How can a small protein grip helices that put greasy methionines and aromatic rings right beside charged carboxylates? Nonpolar side chains gain from burial, while charged ones need water or a polar partner. That is the problem posed by this site on a MazG nucleotide pyrophosphohydrolase domain-containing protein from Clostridium.

Target sequence: MAGKVDLSISEMLEMSHKLWEKHKDTWSPMEPTHGKISILYMIEEIGEAIAIIKKKTEDGIMNDPKIRERFIEELGDVLMYYSDTLNRF

Starting design, an 84-residue minibinder: SNPFLTPEGSAEEIVDVLEFFAALSPEIFMAQLKRIYRELKEDAKKSPARRRKLERVVRLVARLARERGLDTEEVAREGRKALQ

Computed backbone of the complex, before any changes:
């Protein structure tokens, strides 16, 4: 039922750039200076994922759907900022 | 927290960011949807205009779920929960 498209890294970057283009009047300019902030946000999200591991452990992530959902959320944020960082540099 | 996905965004910005996550995986999409709905539910208490924005997001997300082949029943449940 869920249609899957094999998503390349290049396609992910393109989608992220098009997302920025659609909202460029309110989002920061696509420039390397703002890429520094984007990579800092990526690090923050990695840290939030690490905090879940420390507090709930791998057992919590593997066995509790709510904990796993929070962990997946944080790693999704990492991918968004990874994409934004590459597009700005 | 993710500055790209906050209650301060327009309904269209919120849904466009959710669409990006949906392209990555249904699991990422659902996790992000539940998080932004919690935040929008609190934000809706601030004014009728903020409540109308939440209602618009719920309608647009339901459409997105149909268009992208996501789990429409689970999306509908989360929308009802957000509107309570």
């Amino acid at each position: 039922m869920a249609g899957k498209v094999d998503l390349s890294i290049s396609e992910m970057l393109e989608m992220s750039h098009k997302l920025w283009e659609k909202h460029k009047d309110t989002w920061s300019p696509m420039e390397p200076t703002h890429g520094k902030i984007s990579i800092l946000y990526m690090i923050e999200e990695i840290g939030e994922a690490i905090a879940i591991i420390k507090k709930k452990t791998e057992d919590g992530i593997m066995n509790d759907p709510k904990i796993r959902e929070r962990f997946i959320e944080e790693l999704g944020d990492v991918l968004m900022y990874y994409s934004d960082t590459l597009n700005r540099f | 927290s993710n500055p790209f996905l906050t209650p301060e965004g327009s309904a269209e910005e919120i849904v466009d960011v959710l669409e990006f996550f949906a392209a990555l995986s249904p699991e990422i999409f659902m996790a992000q949807l539940k998080r932004i709905y919690r935040e929008l539910k609190e934000d809706a208490k601030k004014s009728p205009a903020r409540r109308r924005k939440l209602e618009r997001v719920v309608r647009l997300v339901a459409r997105l779920a149909r268009e992208r082949g996501l789990d429409t029943e689970e999306v509908a449940r989360e929308g009802r929960k957000a509107l309570q």

Every structure and binding outcome here is a computational estimate, and none has been measured. Swapped residues belong to the binder, and the residues they touch belong to the target. The starting design is the first running best.

Q: Is Lys34Tyr+Arg38Phe predicted to be beneficial, detrimental or neutral? In the second helix, Lys34 forms a salt bridge with target Glu69, and Arg38 grazes Glu73.

A: Detrimental. Tyr34 still leans on Glu69 but cannot pair with its charge, and Phe38 finds no lasting partner. Removing positive charges beside these glutamates is the likely cost.

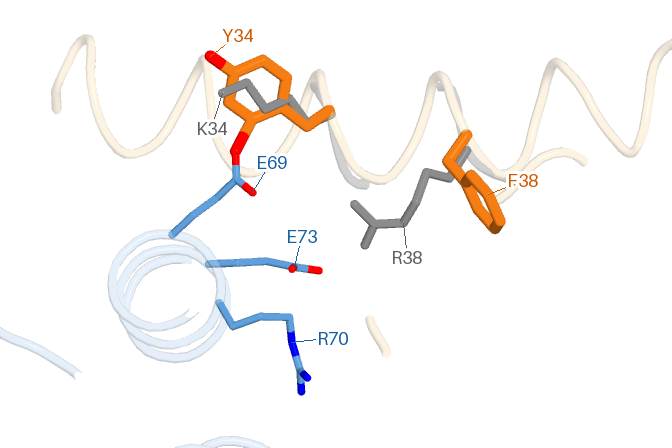
Lys34Tyr+Arg38Phe near target Glu69, Arg70 and Glu73, with old side chains gray, new ones orange and target residues blue. These views use one predicted model apiece and draw its polar contacts as dashes; the text goes by what most predictions agree on, which may be fewer bonds.

Q: Consider Glu12Ile+Glu13Tyr+Phe20Tyr+Glu27Met. Glu12 and Glu27 skim the target, Glu13 hydrogen-bonds to Thr26, and Phe20, in the first helix, nestles among Met12, Met15, Ser16, Leu19 and Met80. Does predicted binding rise, fall or hold?

A: It falls sharply. Tyr13 hydrogen-bonds to Trp27 and Met27 meets Ile72. Tyr20 bonds to Ser83 but leaves Met12 and Leu19, so its hydroxyl may pull the ring out of place, though no swap is isolated.

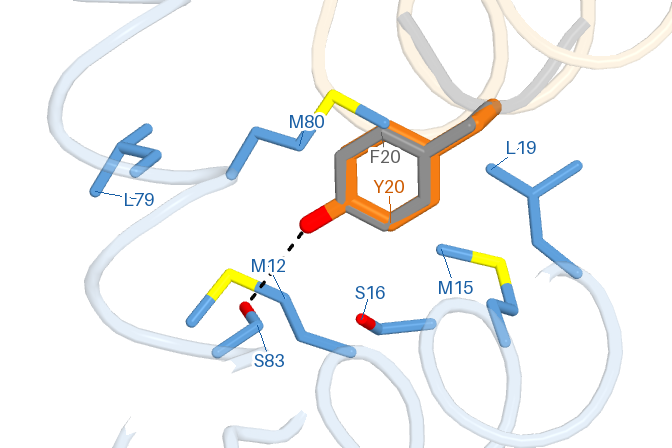
Phe20Tyr with target Met12, Met15, Leu19, Met80 and Ser83.

Q: Would Pro3Arg+Ala22Leu be expected to bind better or worse than the running best? Pro3, in the N-terminal loop, rests against target Tyr41 and Tyr81; Ala22 has no regular partner.

A: Better, and it becomes the running best. Arg3 keeps Tyr41 and makes a backbone hydrogen bond with Tyr81, while Leu22 stays off the interface. Replacing proline frees a backbone NH and loosens the loop, which may help.

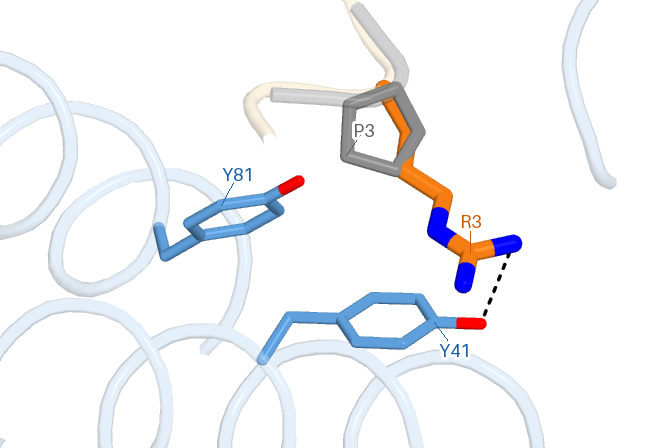
Pro3Arg beside target Tyr41 and Tyr81.

Q: Which predicted label fits Arg3Trp+Glu13Leu+Ala23Met+Ile28Glu: beneficial, detrimental or neutral? Arg3 touches target Tyr41 and Tyr81, Glu13 now bonds to Trp27, Ala23 meets Met15, and Ile28 covers Ile72 and Gly76.

A: Strongly detrimental, with no reliable complex to inspect. A carboxylate at nonpolar position 28 is one plausible cause among several.

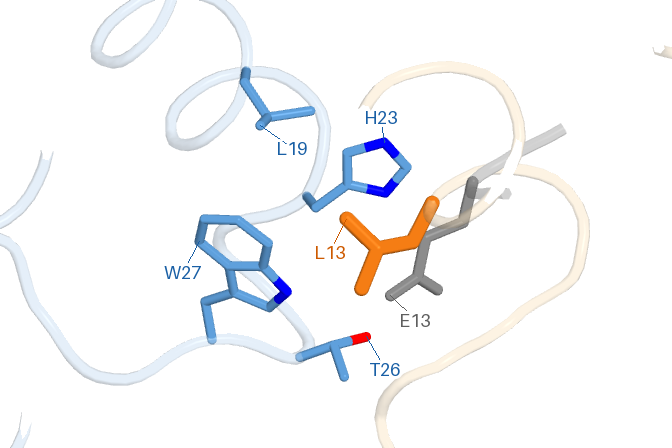
Glu13Leu near target His23, Thr26 and Trp27.

Q: Take Ser1His+Gln32Glu. Ser1 brushes target Glu45 and Tyr81, and Gln32 hydrogen-bonds to Asp77 and the Glu73 backbone. Does it raise, lower or preserve predicted binding?

A: It preserves it, and the running best stays. His1 bonds to Glu48 and Glu74, while Glu32 puts negative charge near Glu73 and Asp77. A gain and a penalty may cancel.

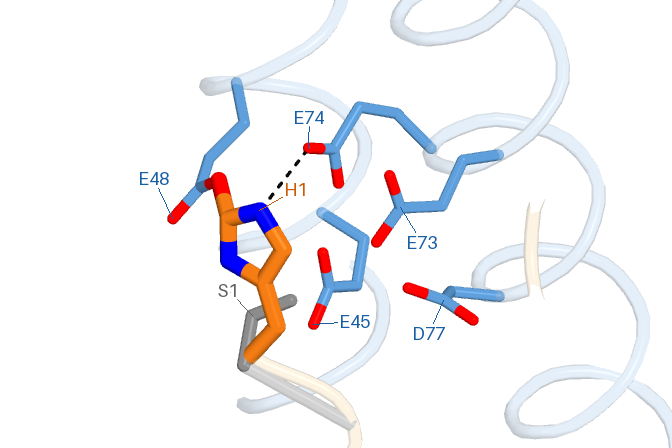
Ser1His near target Glu45, Glu48 and Glu74.

Q: Would Ser1His+Arg3Gln+Leu22Ala+Arg68Lys bind better or worse in the model? Ser1 lightly contacts the target, Arg3 meets Tyr41 and Tyr81, Leu22 is free, and Arg68 grazes Met1 and Ala2.

A: About the same, so nothing is kept. Gln3 reproduces the arginine's contacts, His1 makes a backbone bond with Tyr81, and Ala22 and Lys68 stay clear. Position 3 apparently needs no positive charge.

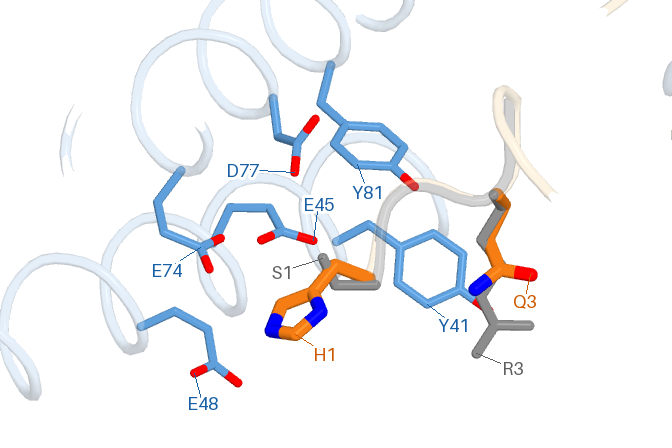
Ser1His+Arg3Gln near target Tyr41, Glu48 and Tyr81.

Q: Choose a predicted label for Arg3Gln+Phe4Met+Asp16Met+Leu24Tyr. Arg3 lies by target Tyr41, and Phe4 against Trp27, Met80, Tyr81 and Asp84. Asp16 pairs with Lys22 and His23, and Leu24 touches Met12 and Leu79.

A: Strongly detrimental; the binder cannot be placed with confidence. Gln3 was tolerated before, so suspicion falls on the lost ring, the lost salt bridge or the bulkier Tyr24.

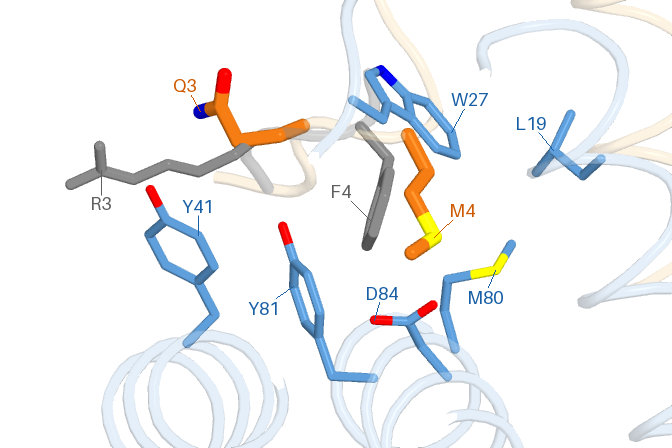
Phe4Met+Arg3Gln near target Trp27, Tyr41, Met80 and Tyr81.

Q: Consider Asp16Ser+Phe20Met. Asp16 bridges to target Lys22 and hydrogen-bonds to His23, while Phe20 fills the methionine-rich patch. Is predicted binding raised, lowered or preserved?

A: Lowered greatly. Ser16 keeps His23 but loses Lys22, and Met20 no longer reaches Met12. Both the missing charge and the missing broad ring could contribute.

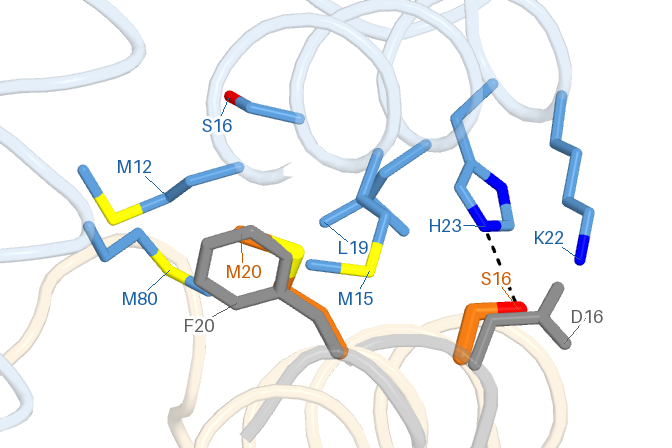
Phe20Met+Asp16Ser with target Met12, Leu19, Lys22 and His23.

Q: Should Asn2Ile+Asp16Thr bind better or worse than the running best in the prediction? Asn2 hydrogen-bonds to target Asp77, and Asp16 holds Lys22 and His23.

A: Far worse, without a dependable bound arrangement. Isoleucine's side chain cannot hydrogen-bond and threonine has no charge, so polar anchoring probably suffers.

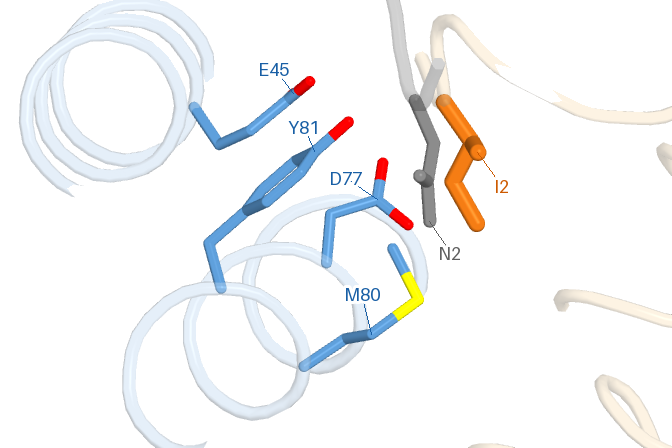
Asn2Ile near target Glu45, Asp77 and Tyr81.

Q: Is Phe20Met+Phe21Leu+Ala23Ile+Leu24Pro computed to be beneficial, detrimental or neutral? These first-helix residues cover target Met12, Met15, Leu19, Gly76, Leu79 and Met80.

A: Strongly detrimental, and no trustworthy complex emerges. Both phenylalanine rings disappear, and proline may distort the helix.

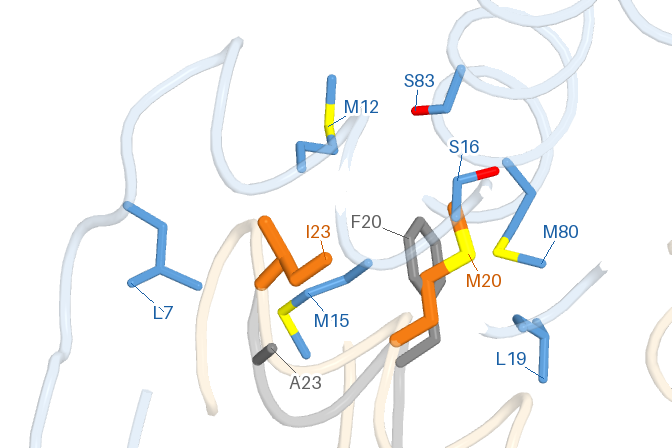
Phe20Met+Ala23Ile near target Met12, Met15 and Met80.

Q: Take Phe4Tyr+Val17Ile+Ile28Leu+Gln32Arg. Phe4 and Val17 share target Trp27 and Met80, Ile28 covers Ile72 and Gly76, and Gln32 bonds to Glu73 and Asp77. Does predicted binding rise, fall or hold?

A: It falls, although Arg32 forms salt bridges with Glu73 and Asp77, and Ile17 and Leu28 retain the old partners. Tyr4 loses Asp84, and binder Asp16 and Lys34 lose some packing. The contacts single out no cause.

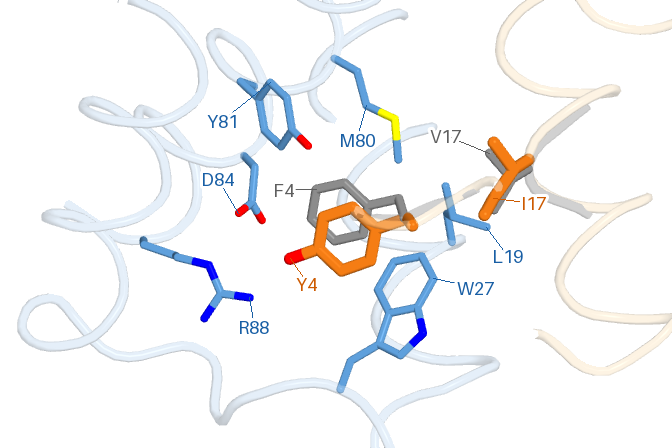
Phe4Tyr+Val17Ile with target Leu19, Trp27, Met80 and Tyr81.

Q: Would Asp16Glu+Arg68Leu be predicted to bind better or worse? Asp16 engages target Lys22 and His23; Arg68, in the third helix, skims the target's N-terminus.

A: Worse. Glu16 keeps the His23 bond but loses the Lys22 salt bridge, and binder Phe20 leaves Leu19. Leu68 remains peripheral. The carboxylate's reach seems to matter along with its charge.

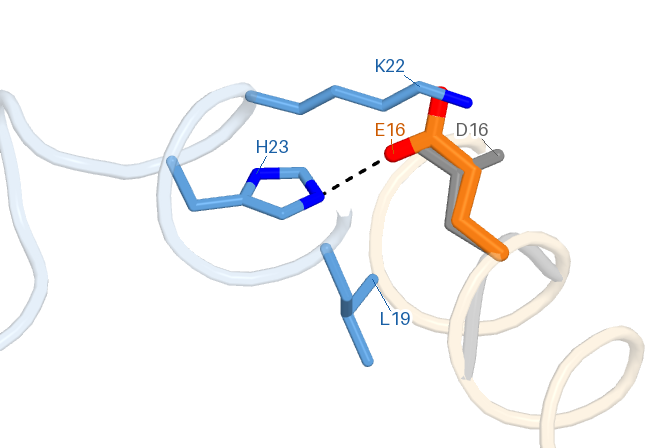
Asp16Glu beside target Leu19, Lys22 and His23.

Q: Label the predicted effect of Glu13Arg+Phe20Leu as beneficial, detrimental or neutral. Glu13 touches target His23 and bonds to Trp27, while Phe20 stretches from Met12 to Met80.

A: Detrimental. Arg13 lies along His23 and Trp27 and bonds to Thr26. Leu20, like tyrosine and methionine before it, misses Met12, suggesting that greasiness alone is insufficient.

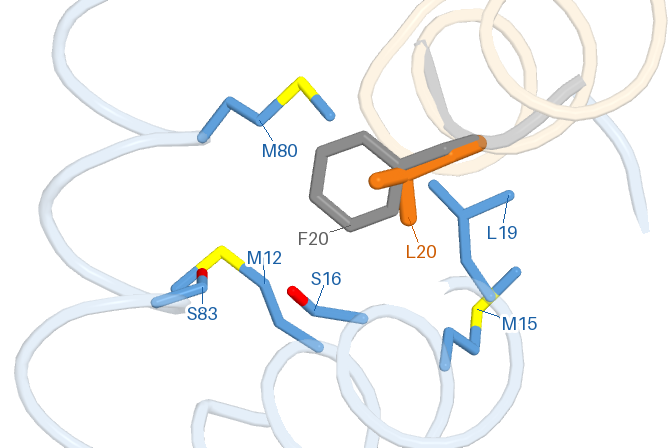
Phe20Leu with target Met12, Met15, Leu19 and Met80.

Q: Consider Phe21Trp+Arg68Ile. Phe21 lies over target Gly76 and Met80, and Arg68 is at the fringe. Does it raise, lower or preserve computed binding?

A: It lowers it greatly. Trp21 adds a bond to the Gly76 backbone and contact with Asp77, but binder Leu24 loses Leu79, and Ile68 is out of contact. The larger ring may wedge the helices apart.

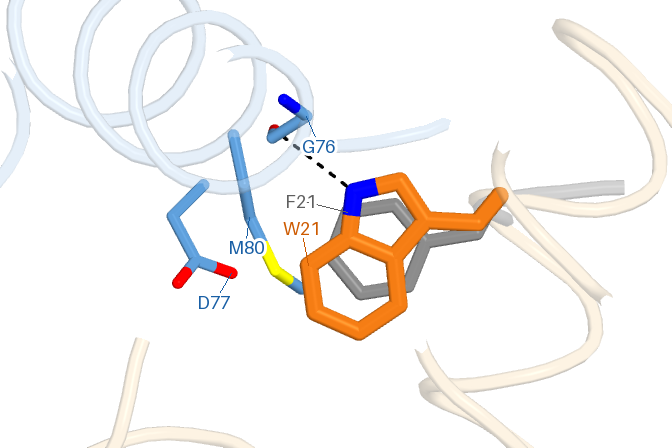
Phe21Trp against target Gly76, Asp77 and Met80.

Q: Would Gly9Arg+Val17Ile+Arg50Lys+Arg68Asn bind better or worse in the model? Val17 touches target Leu19, Trp27 and Met80, Arg68 brushes Met1 and Ala2, and Gly9 and Arg50 lack stable partners.

A: Better, giving a new running best. Ile17 keeps Leu19 and Trp27 but not Met80, Arg9 grazes Trp27, and Lys50 and Asn68 stay clear. Binder Asn2 moves from Asp77 to Tyr41, Glu44 and Glu45, while Arg3 leaves Tyr41. This loop shift may help, but Ile17 also appeared in a losing variant, and no single swap can take the credit.

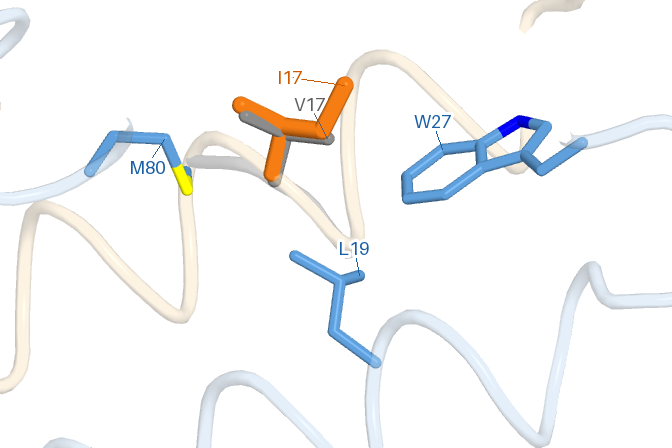
Val17Ile with target Leu19, Trp27 and Met80.

Q: Is Phe21Leu+Gln32Asn expected to be beneficial, detrimental or neutral? Phe21 covers target Gly76 and Met80, and Gln32 bonds to Asp77 and the Glu73 backbone.

A: Detrimental. Leu21 keeps only Met80, and Asn32 merely skims Glu73. Both seem too short, and the binder loop's new bonds to Asp77 do not compensate.

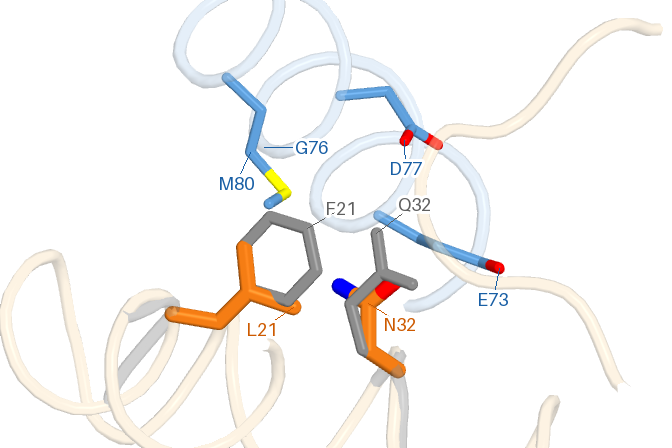
Phe21Leu+Gln32Asn near target Glu73, Gly76, Asp77 and Met80.

Q: Take Ile17Thr+Phe20Trp+Leu22Ala+Ala49Glu. Ile17 meets target Leu19 and Trp27, Phe20 occupies the methionine-rich patch, and Leu22 and Ala49 sit off the interface. Is predicted binding raised, lowered or preserved?

A: Preserved, so the running best stands. Trp20 keeps all of phenylalanine's partners, including Met12, which may explain the tolerance. Thr17 touches only Met80, and binder Asn2 returns to Asp77.

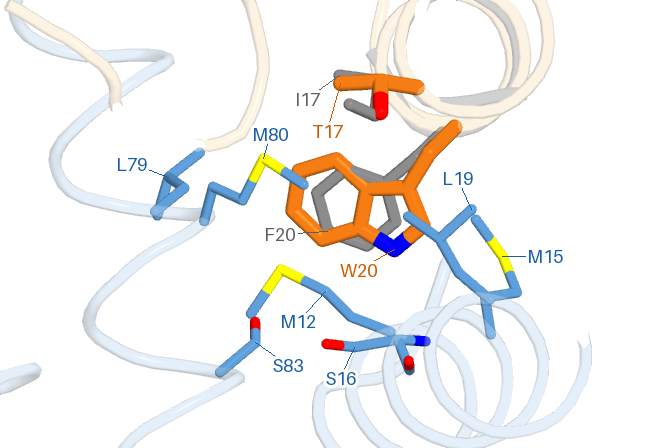
Phe20Trp+Ile17Thr with target Met12, Met15, Leu19 and Met80.

The best design overall carries Pro3Arg+Gly9Arg+Val17Ile+Ala22Leu+Arg50Lys+Arg68Asn. It is predicted to bind far better than the start, through a confidently modelled interface in which Arg3 forms salt bridges with target Glu73 and Glu74.

Final sequence: SNRFLTPERSAEEIVDILEFFLALSPEIFMAQLKRIYRELKEDAKKSPAKRRKLERVVRLVARLARENGLDTEEVAREGRKALQ

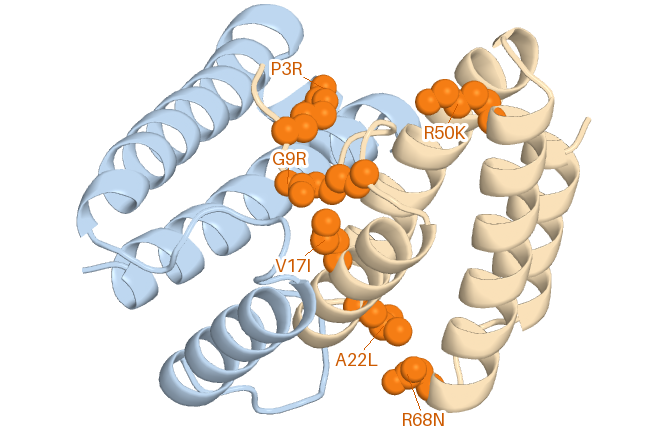
The final complex, with the target pale blue, the binder pale orange and side chains that differ from the start as orange spheres.

Because every variant combines swaps, the positional preferences are inferences. The predictions favor a nonpolar center: a broad ring at binder position 20, phenylalanine or tryptophan, reaching target Met12, and phenylalanine at 21 over Gly76 and Met80. Around these, they favor keeping Phe4 against target Trp27 and Tyr81, and aliphatic side chains at 17, 24 and 28.

At the rim, they favor binder Asp16 for target Lys22 and His23, and a loop with polar Asn2 and arginine or glutamine at 3. Binder Gln32, Lys34 and Arg35 suit the acidic stretch of Glu69, Glu73 and Asp77. They disfavor smaller side chains or tyrosine at 20, resizing 21, replacing Asp16 even with glutamate, and trading the second helix's positive charges for rings.